# A helical minibinder against SpoVG

An arginine lying next to a patch of phenylalanine and leucine side chains is the most distinctive residue at this site on SpoVG, a putative bacterial septation protein. It places a positive charge beside a hydrophobic surface, on a face built mostly from β-strands. All structures here were modelled, and every gain, loss or lack of change is a computed estimate rather than a measurement.

Target sequence: MEITEVRIKRFEDPQGKLMGFASVTFDGCFVVHNLRIVSGEKGVFVAMPSRQLPNNKFVDVAHPVTNEMRAKIQQAVLRQFEQTKSDPPKETPPPAEPSH

Starting binder, a 93-residue minibinder: SEEENEERAFLQYLFIGLMLKQAAKEHPDSKGAKRAAELFRKAFGDSSEEIRKKMLEKKVDLNKLNYLATQIFFSDGKDIEKIVEELEKLLNN

In silico complex, binder last:
């Protein structure tokens, strides 16, 4: 499974902690939206899209199940994030949420 | 843990606030985007400290709040009047 495209939407947060959103396309045929780019105490990391459950716990709606894939996603997103530092915001598709 | 769940919720509220504030800034002619940012600020305040306090006091459906804010943020400020109405209903309860 290969990452074929990463799109970044940067925040203009003066504090620099909440850095933006990403979308990741796999094998040219499947996209995951709303990955979040956050500056934490251990550096910048990528959070998977999630929902809050009725018991206040969170569940990722998409996530890697291997350490290899987790590393691939994080490296690709952070590499693209650095490459788009000065670019103006680009349109990204709206988050996919079931309306049915 | 309960602490981890609260921190994840708090971070999501921070993202929502930034999405709405930035949408209003990027689209100054959009009455809807400006209204949405005002609704969030009135409900949760302007600081991370106020947001954390208010999110615990208000029992808001965070998934719906995030969905509506995300729709506004990616809309270019256009055709969002119904979405802003839903946001207002959500935050006035």
């Amino acid at each position: 499974m290969e990452i074929t495209e990463v799109r970044i939407k940067r925040f203009e947060d003066p504090q620099g902690k909440l850095m933006g959103f990403a979308s990741v396309t796999f094998d040219g045929c499947f996209v995951v939206h709303n990955l979040r780019i956050v500056s934490g105490e251990k550096g910048v990391f990528v959070a998977m899209p999630s929902r809050q459950l009725p018991n206040n716990k969170f569940v990722d709606v998409a996530h890697p199940v291997t350490n290899e894939m987790r590393a691939k996603i994080q490296q690709a997103v952070l590499r693209q994030f650095e490459q788009t530092k000065s670019d103006p915001p680009k349109e990204t598709p709206p988050p996919a949420e079931p309306s049915h | 843990s309960e602490e981890e769940n609260e921190e994840r919720a708090f971070l999501q509220y921070l993202f929502i606030g930034l999405m709405l504030k930035q949408a209003a800034k990027e689209h100054p002619d959009s009455k809807g985007a400006k209204r949405a940012a005002e609704l969030f600020r009135k409900a949760f305040g302007d600081s991370s400290e106020e947001i954390r306090k208010k999110m615990l006091e208000k029992k808001v459906d965070l998934n719906k709040l995030n969905y509506l804010a995300t729709q506004i943020f990616f809309s270019d400020g256009k055709d969002i009047e119904k979405i802003v109405e839903e946001l207002e209903k959500l935050l006035n309860n």

The binder met the target mainly through helices 1 and 4. All edits were made in the binder, and each design was compared with the baseline, meaning the best design up to that point.

## The R36 patch and the rim of the interface

Design 1, F15E, was expected to reduce affinity. In helix 1, F15 had lain against the target's F11, L18, F21, R36 and V38. Glutamate formed a salt bridge with R36 but lost F11 and V38, and the binder's R8 lost its salt bridge to target D60. In this pose, the new charge pair apparently did not repay the loss of a broad aromatic surface.

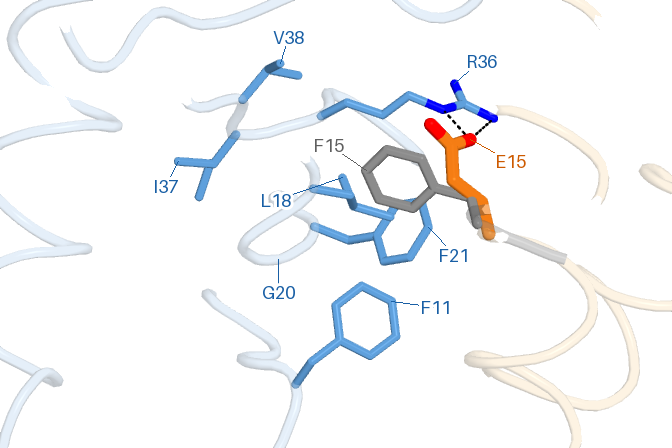
F15E near F11, L18, F21, R36 and V38, with the old side chain in gray, the new one in orange and target residues in blue. Here and below, any dashes link polar atoms that lie close in one sampled model; the text goes by what most predictions agree on, which may be fewer bonds.

For design 2, F15M, the prediction was also reduced affinity. Methionine kept target F11, L18 and R36 but no longer reached F21 or V38. The binder's Q22 loosened its hold on target R10 and F11, although new polar contacts appeared elsewhere. A flexible hydrophobic chain seemed to cover this patch less well than the ring.

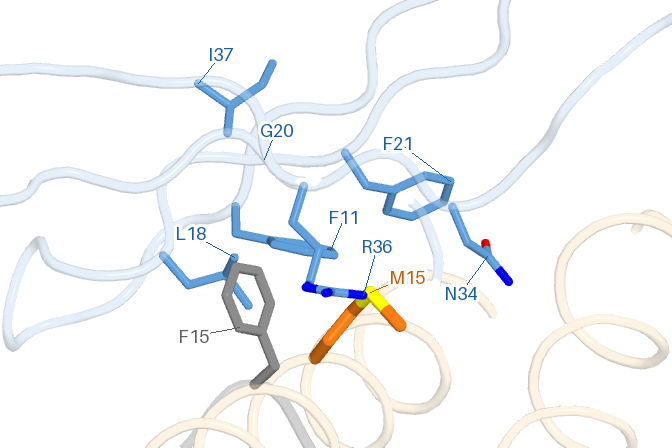
F15M with target F11, L18, F21 and R36.

Y67L, design 3, was expected to leave affinity about unchanged. In helix 4, Y67 had rested on E97 in the target's C-terminal tail, while leucine found no lasting partner. That peripheral contact probably contributed little, and the edit was not kept.

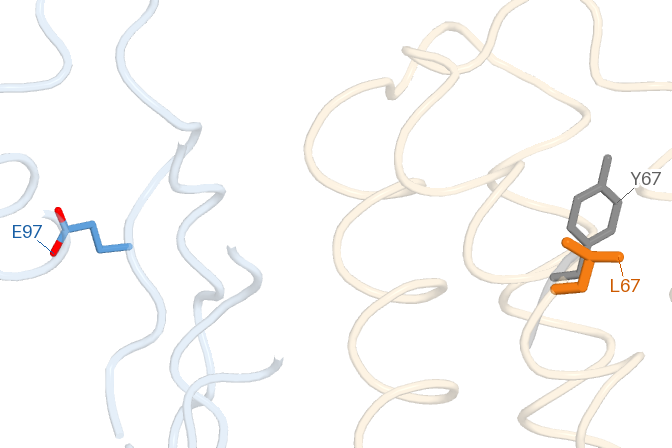
Y67L beside target E97.

Design 4 combined F15E/Q22Y/D46S and was expected to reduce affinity sharply. The pose shifted, and E15 was left with only target L18 and the R36 salt bridge. In helix 1, Y22 kept glutamine's contacts with target F11 and the E12 backbone but lost the hydrogen bond to the R10 backbone. Loop position 46 had no steady contact with either side chain. The drop exceeded that of F15E alone, but the extra cost could not be assigned to one edit. The starting binder remained the baseline.

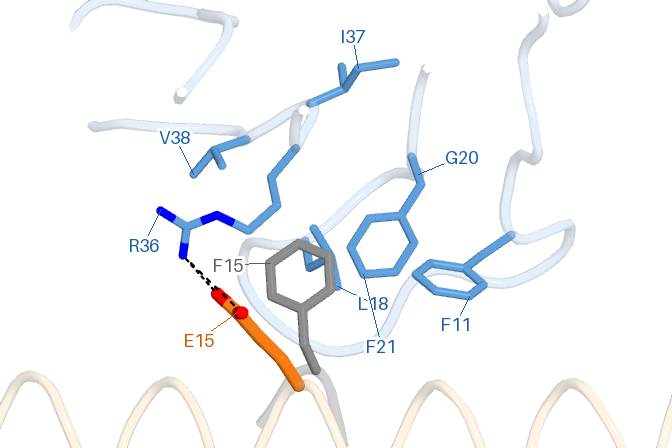
F15E in design 4, with target F11, L18, F21, R36 and V38.

## Helix 4 and the strand face

Design 5, T70W, was expected to enhance affinity. Threonine had touched only P95 in the target's tail. Tryptophan spanned F21 and N34 on the strands as well as T92, P94 and P95, and the binder's K25 gained a salt bridge to target D13. The large indole probably filled space that threonine had left open, and aromatic rings generally sit well against prolines. This design became the baseline.

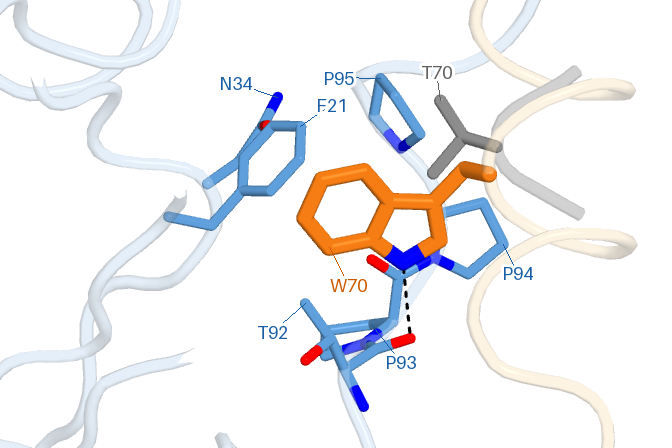
T70W among target F21, N34, T92, P94 and P95.

With F15E/W70T/F74W, design 6 was expected to enhance affinity further. The pose shifted as the tryptophan moved one turn along helix 4. F74 had touched only target K9, whereas W74 lay across R7, K9, F21, A22, S23 and H33, with a hydrogen bond to N34 and another from its backbone to R7. The restored T70 met target H33 and hydrogen-bonded to N34, while E15 touched L18 and F21 and paired with R36.

Since F15E alone had been unfavorable and W70T undid a gain, W74 was the likeliest source of the improvement, though it was never tested alone. An indole offers both a wide face and a hydrogen-bond donor, which suits a mixed polar and hydrophobic surface. All three edits were carried into the new baseline.

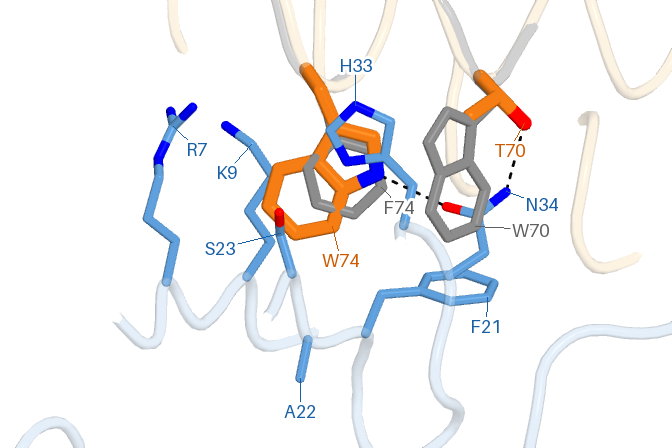
F74W/W70T with target R7, K9, F21, S23, H33 and N34, the old binder laid onto the new pose.

## The S50–F58 segment and neighboring contacts

A large reduction in affinity was expected for design 7, R8G/Q22L/N66P. In helix 1, R8 had hydrogen-bonded to target S50 and leaned on F58, while glycine only grazed Q52 and F58. L22 kept target F11 but could not hydrogen-bond to the R10 backbone. In helix 4, P66 lost a faint contact with target N34, and the pose moved. Glycine and proline both tend to destabilize helices, so the cost may have been structural as well.

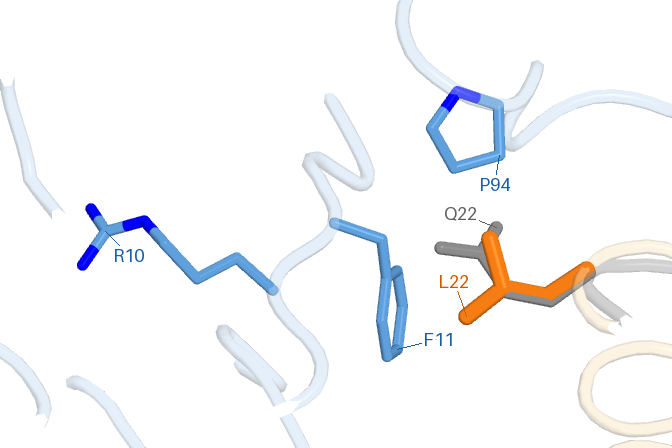
Q22L near target R10, F11 and P94, the old binder laid onto the new pose.

The single edit N63Y, design 8, was expected to reduce affinity greatly. From helix 4, N63 had fitted against target R51 and Q52 and hydrogen-bonded to the Q52 backbone. Tyrosine retained only R51. The short amide presumably had the right reach for that backbone, which a bulky ring could not match.

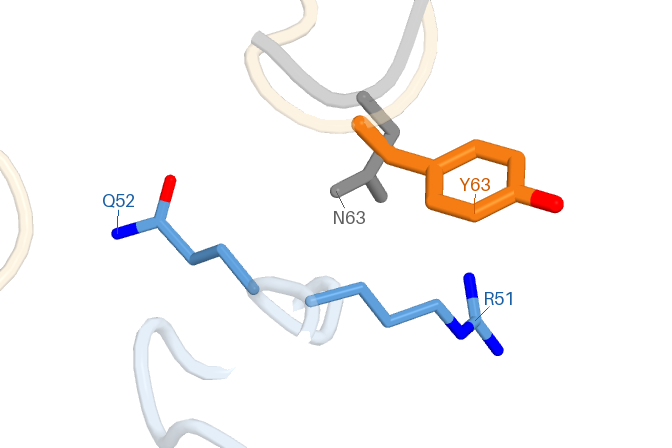
N63Y beside target R51 and Q52.

Design 9 carried N5H/A9F/M19F, all in helix 1, and its expected affinity fell steeply. H5 only brushed target N56 and K57, where asparagine had sat closely. F9 added Q52 and N56 to alanine's contact with F58, and F19 added N34 to methionine's contact with F21. Meanwhile the binder's R8 lost its hydrogen bond to target S50. The larger rings may have crowded the interface despite touching more of it, but their effects were not separated.

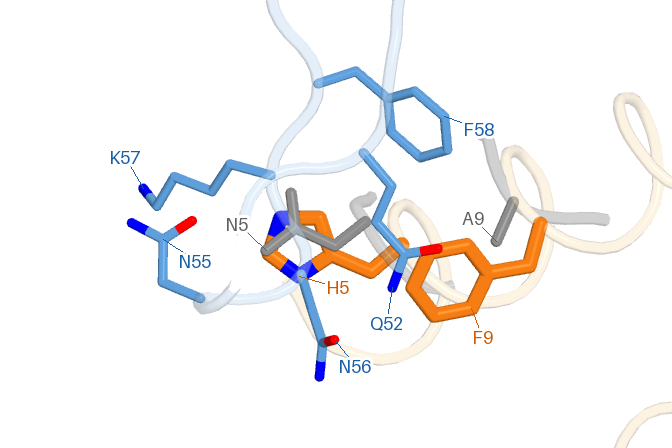
A9F/N5H with target Q52, N56, K57 and F58.

E26D/N63Q/F73Y, design 10, was likewise expected to reduce affinity by a wide margin. In helix 1, the shorter D26 lost the salt bridge to target K9 and touched K90 instead. Q63 hydrogen-bonded to target R51 but gave up Q52 and its backbone. In helix 4, Y73 met the same K9 and F21 as phenylalanine. Losing the Q52 backbone bond echoed design 8, although the other edits may have contributed.

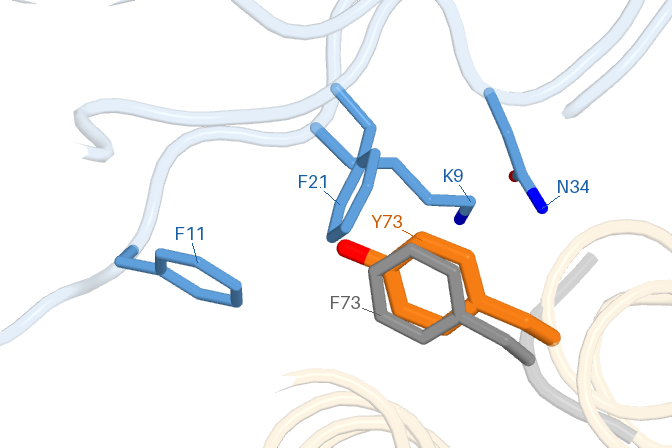
F73Y with target K9, F11, F21 and N34.

In design 11, E15K/L62M, affinity was expected to drop markedly. Lysine replaced the salt bridge to target R36 with a close pair of positive charges and lost L18. In helix 4, M62 sat more fully on target Q52 and F58 than leucine had, but the binder's A9 lost F58 and its R8 lost the bond to S50. Charge repulsion was a plausible cause, though not an isolated one.

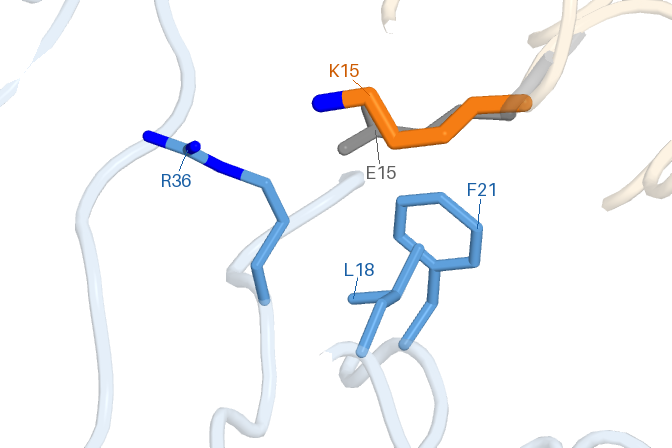
E15K beside target L18, F21 and R36.

Design 12, N5F/R8Q, was expected to reduce affinity substantially. F5 traded asparagine's contact with target K57 for Q52 and F58, while keeping N56. Q8 stayed on F58 and removed a positive charge near R36, but lost the hydrogen bond to S50. Whatever relief came from removing that charge was apparently outweighed by the lost bond, the bulk at position 5, or both.

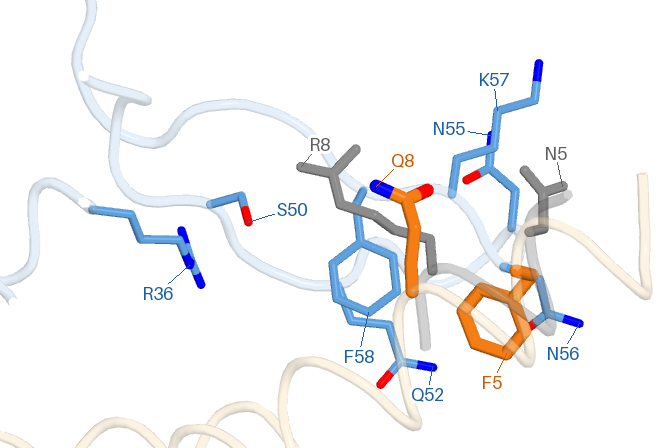
N5F/R8Q with target R36, S50, Q52, N56, K57 and F58.

For A9D, design 13, a large reduction in affinity was predicted. Alanine's methyl group had rested on target F58. Aspartate left that contact and hydrogen-bonded to Q52. A carboxylate is costly to strip of water and is a poor partner for an aromatic face, which probably outweighed the new bond. Design 6 remained the baseline.

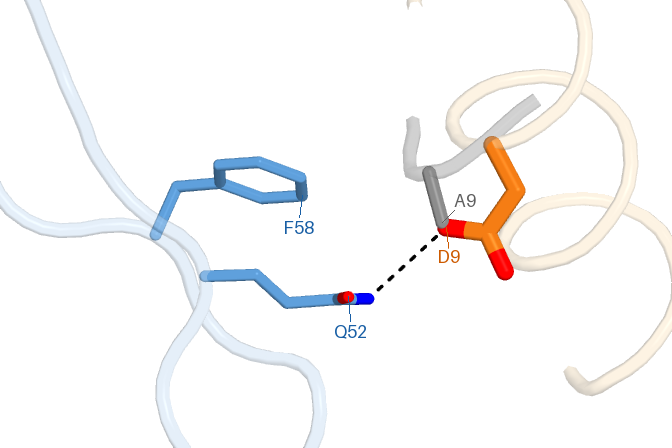
A9D near target Q52 and F58.

## The R7–F11 strand and its surroundings

Design 14, W74F/D76G, was expected to reduce affinity severely. Phenylalanine kept only target K9 from tryptophan's broad footprint, and glycine removed the salt bridge from the binder's loop residue D76 to target R7. The pose shifted, and the binder's T70 lost H33 and its hydrogen bond to N34. This supported an anchoring role for W74, although D76 was removed at the same time.

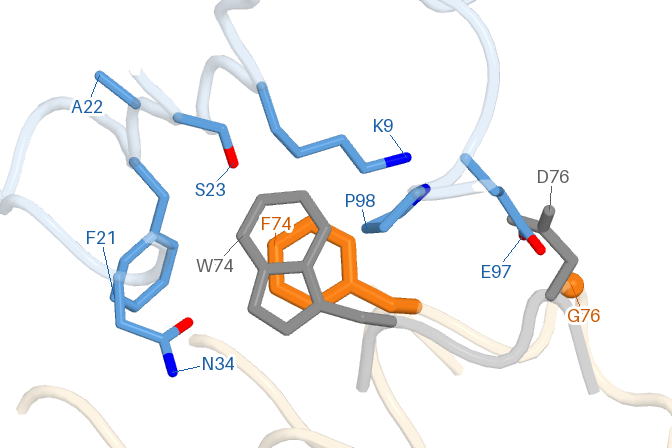
W74F/D76G with target K9, F21, A22, S23 and N34.

Expected affinity was also much reduced in design 15, E15K/Q22V/D76T. K15 lay against target L18, F21 and R36 but could not form the salt bridge. V22 lost both F11 and the R10 backbone, T76 lost the pairing with R7, and the pose shifted. Each edit removed a polar interaction, so the cost may have been shared.

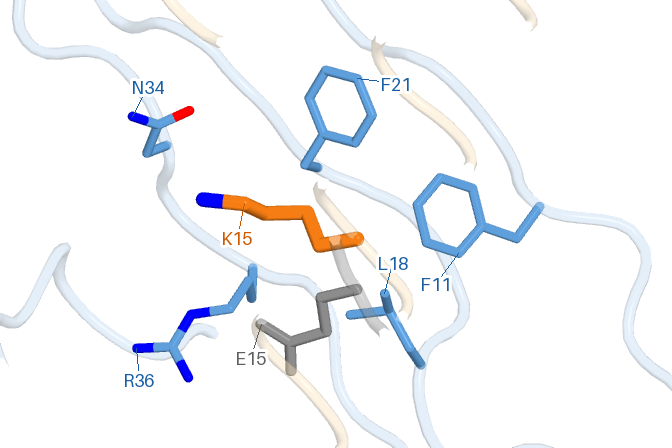
E15K in design 15, with target F11, L18, F21 and R36.

Q22Y/N66M, design 16, was expected to enhance affinity. Y22 gave up the hydrogen bond to the target's R10 backbone and lay on K9 and F11, while M66, like asparagine, only skimmed N34. The binder's Q12 gained hydrogen bonds to target S50 and its F73 backbone gained one to K9, although its E26 lost the K9 salt bridge. The contacts pointed to tyrosine, whose ring can cover both a lysine's hydrocarbon stem and a phenylalanine. However, the edits were not separated, and Q22Y had also appeared in the unfavorable design 4, in a different background. Both edits were kept.

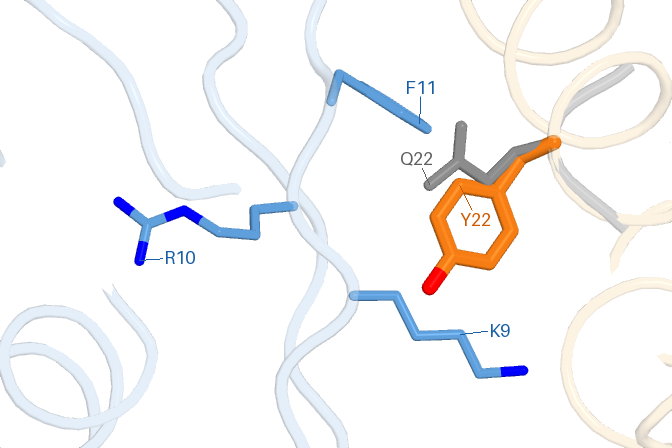
Q22Y with target K9, R10 and F11.

## The resulting complex

Design 16 was the best overall, differing from the start by F15E/Q22Y/N66M/F74W. Its interface was confidently modelled, and it was expected to have much higher affinity than the starting binder.

Final sequence: SEEENEERAFLQYLEIGLMLKYAAKEHPDSKGAKRAAELFRKAFGDSSEEIRKKMLEKKVDLNKLMYLATQIFWSDGKDIEKIVEELEKLLNN

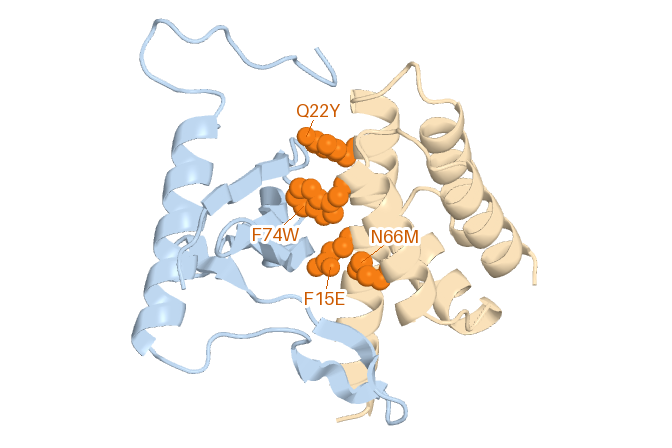
The whole final complex, with the target in pale blue, the binder in pale orange and the side chains that differ from the start as orange spheres.

## What the target wants from a binder

The predictions favored one large aromatic on helix 4 lying across the strand face, best as W74 between target R7, K9, F21, H33 and N34. Around it, the best binder had T70 hydrogen-bonding to N34, F73 on K9 and F21, and an acidic D76 facing R7 and K9. On helix 1, Y22 covered target K9 and F11. Position 15 depended on context: phenylalanine was preferred in the starting pose, while glutamate paired with R36 in the designs that had W74.

At the target's S50–F58 segment, the clearest preferences were a small nonpolar A9 against F58 and a short amide, N63, at the Q52 backbone. The binder's N5, R8 and L62 were best left in place, though they were changed only in combinations.

The predictions argued against a carboxylate at position 9 and a bulky ring at 63. Less directly, they disfavored lysine facing R36, larger rings at 5 and 9, glycine or proline within the helices, and loss of the acid at 76.